Client: The target is a GIY-YIG domain-containing protein: MPERLSDDLLAGFTSPVPYTVEAVAEAPRAPGVHVVLDGGTVIYVGRTGNLRSRLRQHLTGNRESSVLHEQVGQILDKQGPVASPHDIADWLGRREIRWQETDNPEGTKEALVLALKPRFNRQVPHPRR

The starting design is a 76-residue minibinder: SEEARRLIAETAELLDIAFGLFARYGIIDPDIYRRVRFVYNALYINGVDDEDDLRFIISIAKFLIERYLKRLAARQ

Computed backbone of the complex, before any changes:
Amino acid sequence: MPERLSDDLLAGFTSPVPYTVEAVAEAPRAPGVHVVLDGGTVIYVGRTGNLRSRLRQHLTGNRESSVLHEQVGQILDKQGPVASPHDIADWLGRREIRWQETDNPEGTKEALVLALKPRFNRQVPHPRR
Amino acid sequence: SEEARRLIAETAELLDIAFGLFARYGIIDPDIYRRVRFVYNALYINGVDDEDDLRFIISIAKFLIERYLKRLAARQ
């Protein structure tokens, strides 16, 4: 069920590409929605007024500005020392991204989150640091 | 959206509180100050507008203010 529903919901999205500076440079400076995939599974949906800008900001790994970064950070914190922004950016760089330009990023994200219930969209994390 | 604007305004109020505390009582903890600066940059420089990110940013700002106040109280 998740694979078929995911294929239908992501039909307007780009093909999966590695989460790299080079791939991000192909994203438009336009409103849209992006997804992060782990092994083909959507784990995060984000929306933004500027796809290129926001996708590039995620490569910094800063935990103060991003649900995605804090969720990744909390996972990594359980495996060893407190995760640095570099550790988070490195983890994300081993994932894939897809995006869809849209004038309705809020509605598009809402539909995806309700349908797919991505791991990192289920709740807003609480800071411990 | 209207919710995003509300969350941005709440974040701005928390930043005003934090920087007001720094001005009145000193920075005290450079790490808290640096992290509050990251919240400021997220809001005013990077233009973060995703409501989930804004809700998280608010929780970070509140958490940092609470830690600052605890450090301030321990100092006295």

How does it sit?

Consultant: It uses its second and third helices and their connecting loop. Binder Asp50, Glu51, Asp52 and Asp53 face the target's basic Arg47, Arg54 and Lys109. Binder Arg35, Phe38, Phe56 and Ile60 surround target Glu64, while binder Phe63 and Arg67 meet the target's C-terminal tail. All structures and binding changes here are computed predictions, not observations.

Client: Is the F63S mutant a stronger binder?

Consultant: No, it's predicted to be far weaker. Binder Phe63, on helix 3, rests against target Pro127 and Arg129. With serine, no reliable binding arrangement emerges, probably because so small a side chain cannot cover that surface.

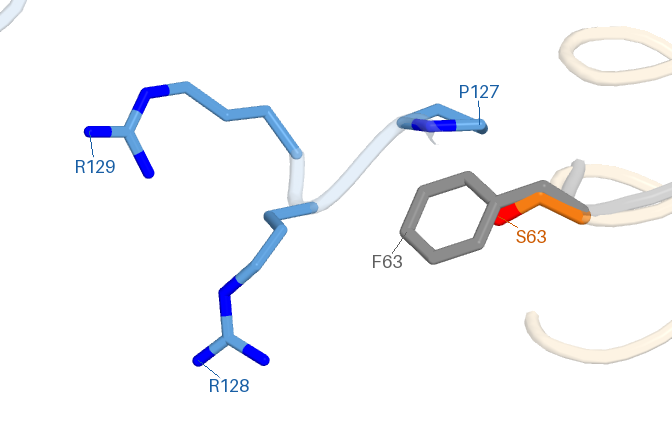
F63S overlaid on the starting pose near target Pro127, Arg128 and Arg129, with the old side chain gray, the new orange and target residues blue. Throughout, dashed lines are the polar contacts of just the one model drawn; the text goes by what most predictions agree on, which may be fewer bonds.

Client: Would you expect R35N/N46M to help engage the target?

Consultant: No, I'd expect it to hinder engagement severely. Binder Arg35 pairs with target Glu64 and hydrogen-bonds to the Arg129 backbone, while binder Asn46 touches target Gln57. The mutant has no convincing placement. Losing the salt bridge may matter, but either mutation could be responsible.

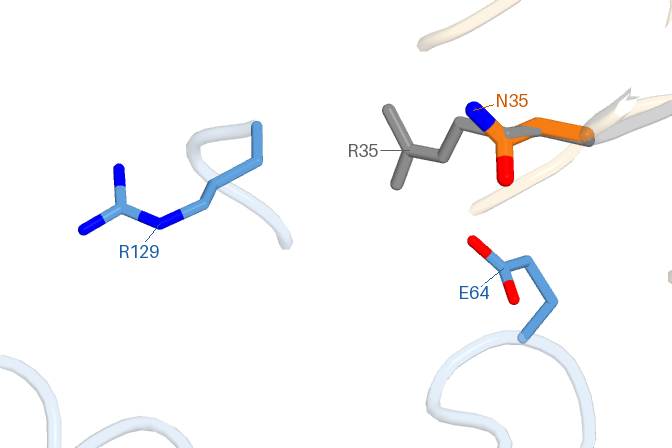
R35N overlaid on the starting pose near target Glu64 and Arg129.

Client: Would you call S1T/N46S a stronger or weaker binder?

Consultant: Much weaker, by prediction. Binder Ser1 only grazes target Glu106, and binder Asn46 lies against target Gln57. These modest contacts don't explain why the mutant lacks a dependable pose.

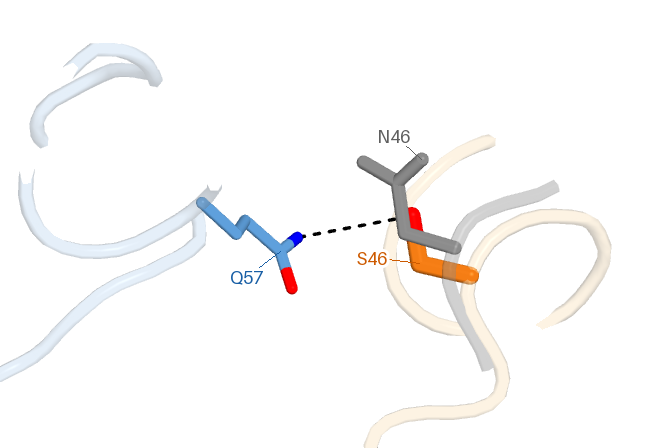
N46S beside target Gln57.

Client: Is binding worse or better with F63E?

Consultant: Far worse in the model, with no clear docking position. Glutamate might seem suited to target Arg129, but this result and the serine one suggest that the tail needs the ring's broad nonpolar face.

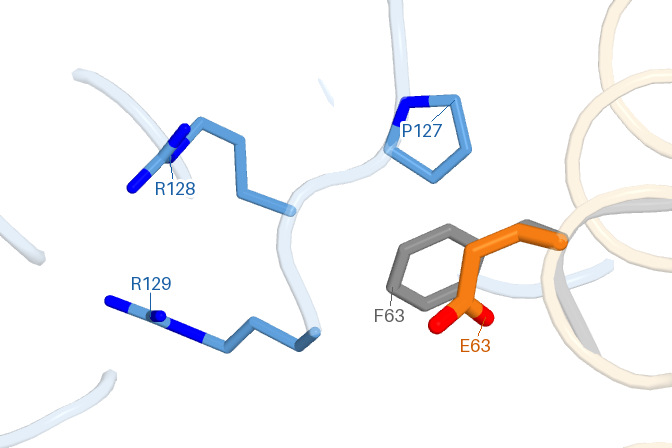
F63E overlaid on the starting pose near target Pro127, Arg128 and Arg129.

Client: What's the binding verdict on F38N?

Consultant: Favorable: stronger predicted binding. On helix 2, binder Phe38 simply leans on target Glu64. Asparagine keeps that contact, hydrogen-bonds to Glu64 and reaches target Asn62, so an amide appears to suit this polar patch. This mutant becomes the template for further mutations.

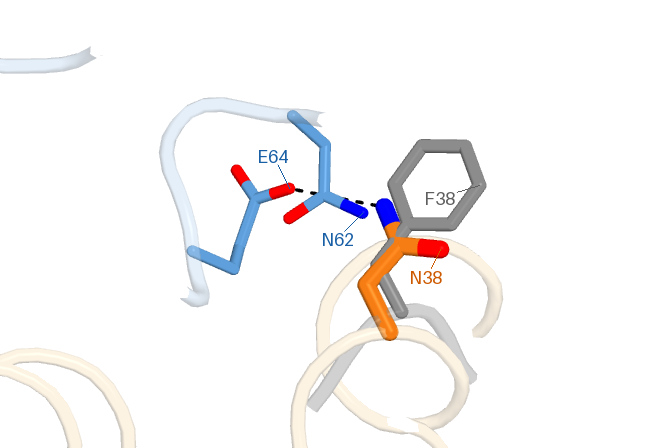
F38N beside target Asn62 and Glu64.

Client: Would S59G strengthen the binder's grip?

Consultant: No, predicted binding stays roughly where it was. Binder Ser59 touches target Pro127, which glycine hardly reaches, and some contacts shift elsewhere. The serine seems to contribute little, and the template is unchanged.

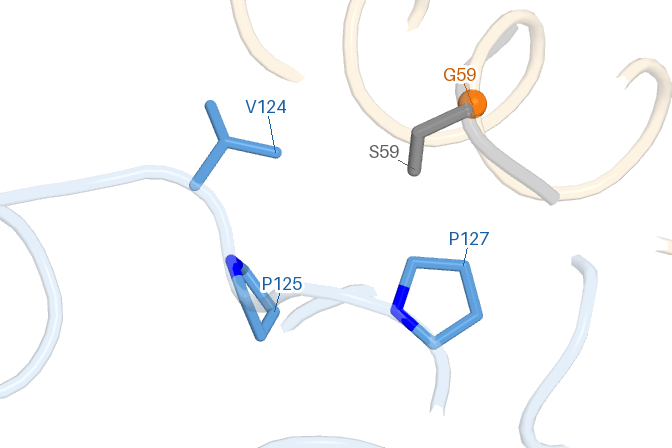
S59G near target Val124, Pro125 and Pro127.

Client: Is the F56H/I60V mutant a stronger binder?

Consultant: Yes, it's predicted to be stronger. On helix 3, His56 keeps phenylalanine's contacts with target Ser66, Val67, Glu70 and Pro125, gives up Glu64 and Val124, and hydrogen-bonds to the Arg63 backbone. Binder Val60 retains target Glu64 but loses Pro127. The new hydrogen bond may help, though neither mutation is tested alone. Both enter the template.

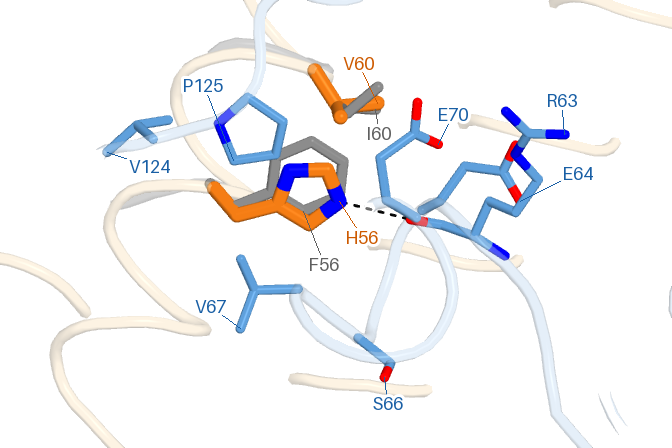
F56H/I60V with target Arg63, Glu64, Ser66, Val67, Glu70 and Pro125.

Client: Would you expect R35M/D50S to help engagement?

Consultant: No, I'd expect it to hinder binding greatly. Binder Arg35 forms a salt bridge with target Glu64, as binder Asp50 does with target Lys109. Neutral replacements can form neither, which may be why no credible complex emerges.

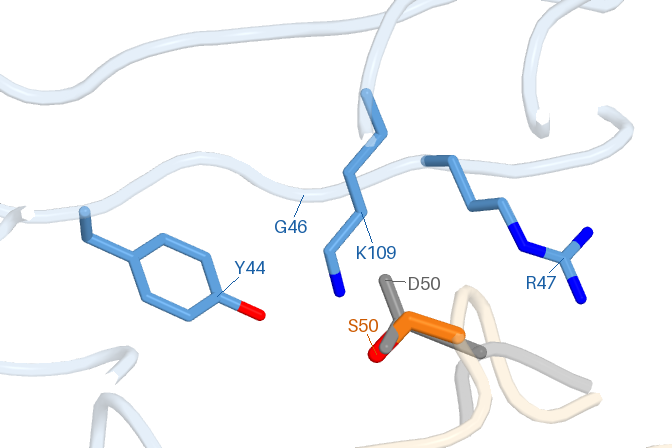
D50S overlaid on the template pose near target Arg47 and Lys109.

Client: Would D50Q/R67Q make a stronger or weaker binder?

Consultant: Far weaker, as modelled. In the binder's loop, Gln50 still hydrogen-bonds to the target's Arg47 backbone and adds Tyr44, but the Lys109 salt bridge becomes a hydrogen bond. Binder Gln67 loses arginine's bond to the target's Arg129 backbone. The lost charge pair is a plausible cause, though it isn't isolated.

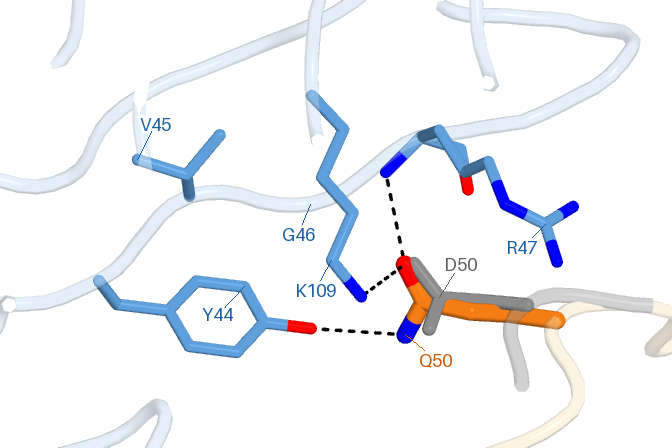
D50Q beside target Tyr44, Arg47 and Lys109.

Client: Is binding worse or better with A42H/N46Y?

Consultant: Predicted binding is much worse. On helix 2, Ala42 and Asn46 sit against target Ser65 and Gln57 respectively. The mutant finds no reliable fit, perhaps because one or both rings crowd the interface.

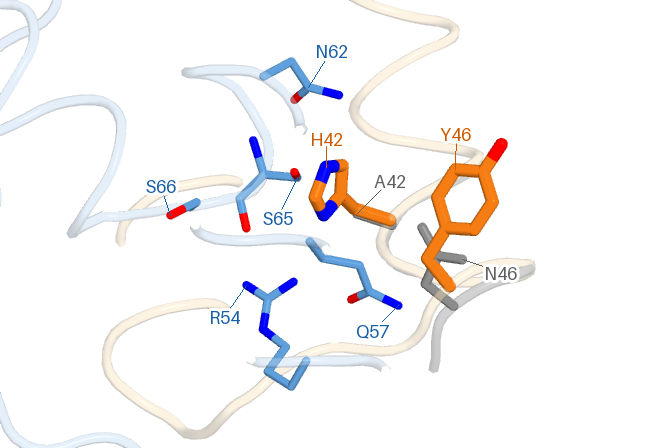
A42H/N46Y overlaid on the template pose near target Arg54, Gln57 and Ser65.

Client: What's the verdict on D53S/F63W?

Consultant: Unfavorable: far weaker computed binding. Binder Asp53 pairs with target Arg54 and hydrogen-bonds to the Val67 backbone, whereas serine offers only a hydrogen bond to Arg54. Binder Trp63 keeps the tail contacts and adds target Arg128. That points toward the lost aspartate, without clearing tryptophan.

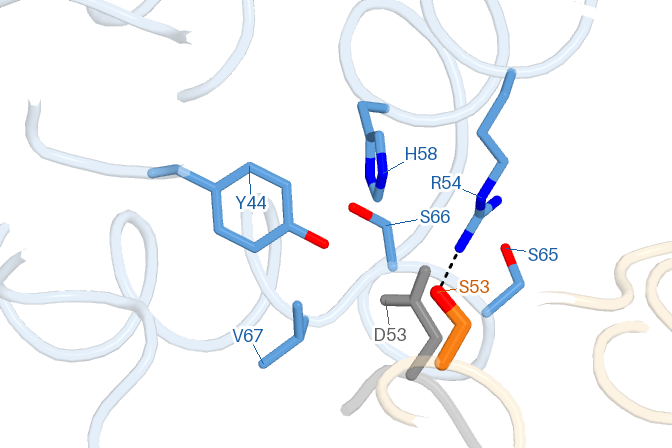
D53S near target Arg54 and Val67.

Client: Would E51L/I57M strengthen the grip?

Consultant: No, modelled binding stays about level, so the template stands. Replacing binder Glu51 removes both attraction to target Arg47 and repulsion from target Glu106, which may cancel out. Binder Met57 touches target Ser65 just as isoleucine does.

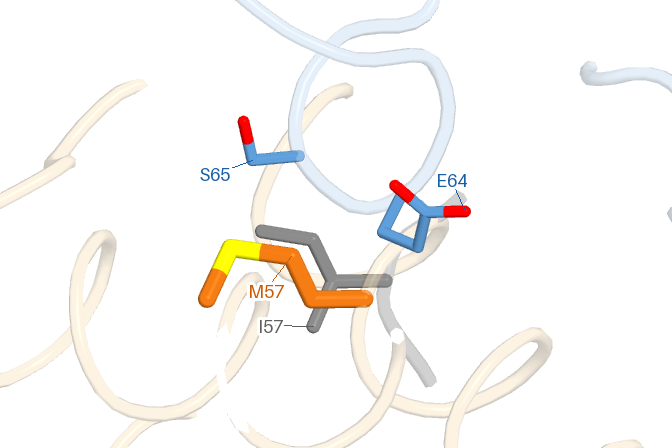
I57M beside target Glu64 and Ser65.

Client: Is the N38H/D53E mutant a stronger binder?

Consultant: No, it's predicted to be much weaker, and its placement is uncertain. Binder Asn38 hydrogen-bonds to target Glu64, and binder Asp53 links target Arg54 and Val67. Glutamate preserves the charge, so reach or shape probably matters at one or both positions.

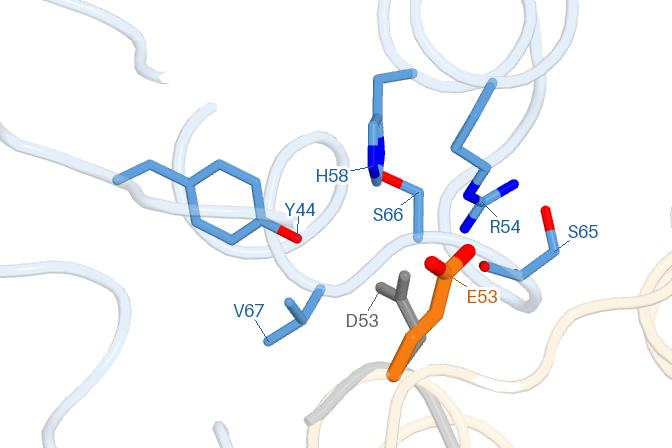
D53E overlaid on the template pose near target Arg54 and Val67.

Client: Would you expect D53L/S59W to help?

Consultant: No, engagement is expected to suffer badly, with no trustworthy pose. Leucine cannot reproduce binder Asp53's polar bonds, and tryptophan adds bulk where binder Ser59 skims target Val124, Pro125 and Pro127. Either could be disruptive.

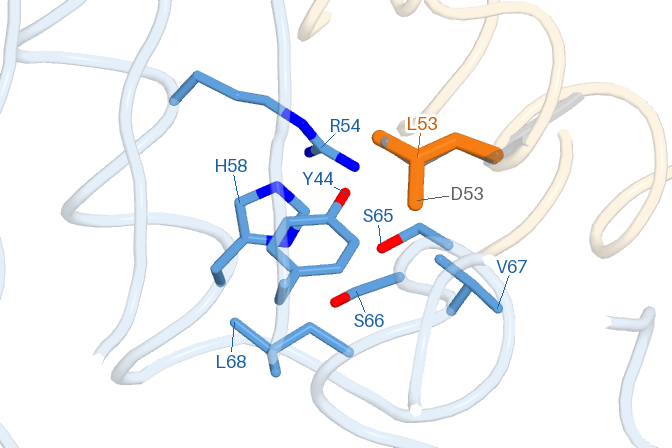
D53L overlaid on the template pose near target Arg54, Val67 and Leu68.

Client: Would you call V48T stronger or weaker?

Consultant: Far weaker, by prediction. Val48, in the binder's loop, rests on target Arg54, which the similarly sized but polar threonine scarcely reaches. Nonpolar character may matter here, but S59G loses this contact harmlessly, so the contact alone doesn't explain the drop.

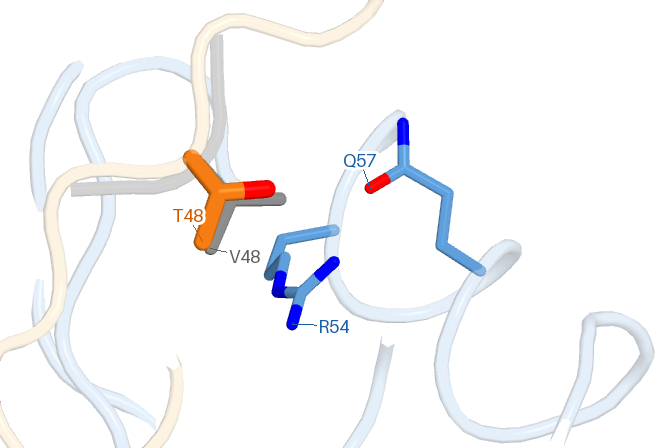
V48T beside target Arg54 and Gln57.

Client: Is binding worse or better with R35Y/N38Y?

Consultant: Much worse in the model, with no well-defined complex. Binder Arg35 and Asn38 hold target Glu64 through a salt bridge and a hydrogen bond. Bulky, uncharged tyrosines probably cannot recreate that arrangement.

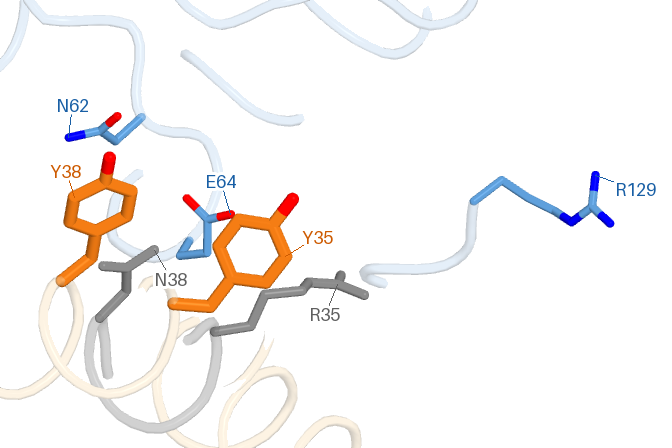
R35Y/N38Y near target Asn62, Glu64 and Arg129.

Client: What's the binding verdict on R67L/K70E?

Consultant: Favorable: stronger predicted binding. Binder Leu67 gives up the backbone hydrogen bond to target Arg129 and only brushes it. Binder Lys70 has no lasting contact, but glutamate there forms a salt bridge with that arginine. Less positive charge likely suits the basic tail, though the mutations' effects can't be separated. Both join the template.

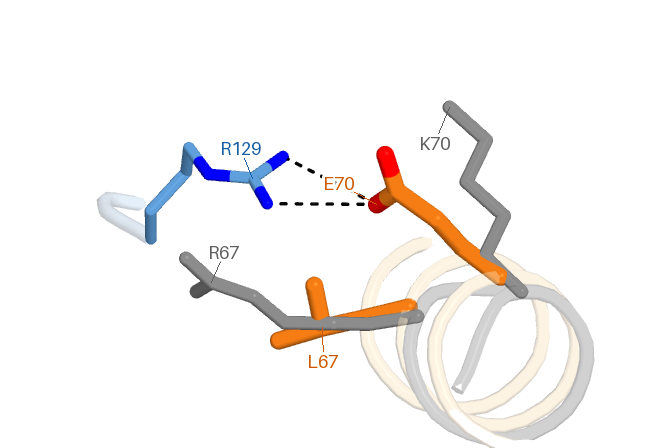
R67L/K70E beside target Arg129.

Client: Which design ranks highest overall?

Consultant: The F38N/F56H/I60V/R67L/K70E mutant, predicted to bind far better than the start, with a confidently modelled interface: SEEARRLIAETAELLDIAFGLFARYGIIDPDIYRRVRNVYNALYINGVDDEDDLRHIISVAKFLIELYLERLAARQ

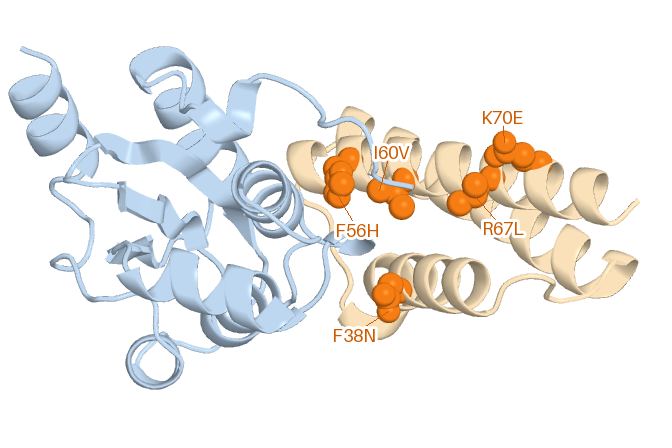
The final complex, with the target pale blue, the binder pale orange and side chains that differ from the start as orange spheres.

Client: What does this target want from a binder?

Consultant: The predictions favor acidic binder residues Asp50 and Asp53 against target Lys109 and Arg54, with nonpolar Val48 in the binder's loop. Around target Glu64, they favor polar partners: binder Arg35, Asn38 and His56, the last accompanied by Val60. Against the target's tail, they favor aromatic Phe63 and the binder's Leu67 and Glu70 pair. Binder positions 51, 57 and 59 tolerate some change.

They disfavor serine or glutamate at binder position 63, threonine at 48, and paired rings at 35 and 38 or at 42 and 46. Every mutant replacing binder Arg35, Asn46, Asp50 or Asp53 also ranks far lower, though each carries another mutation that may share the blame.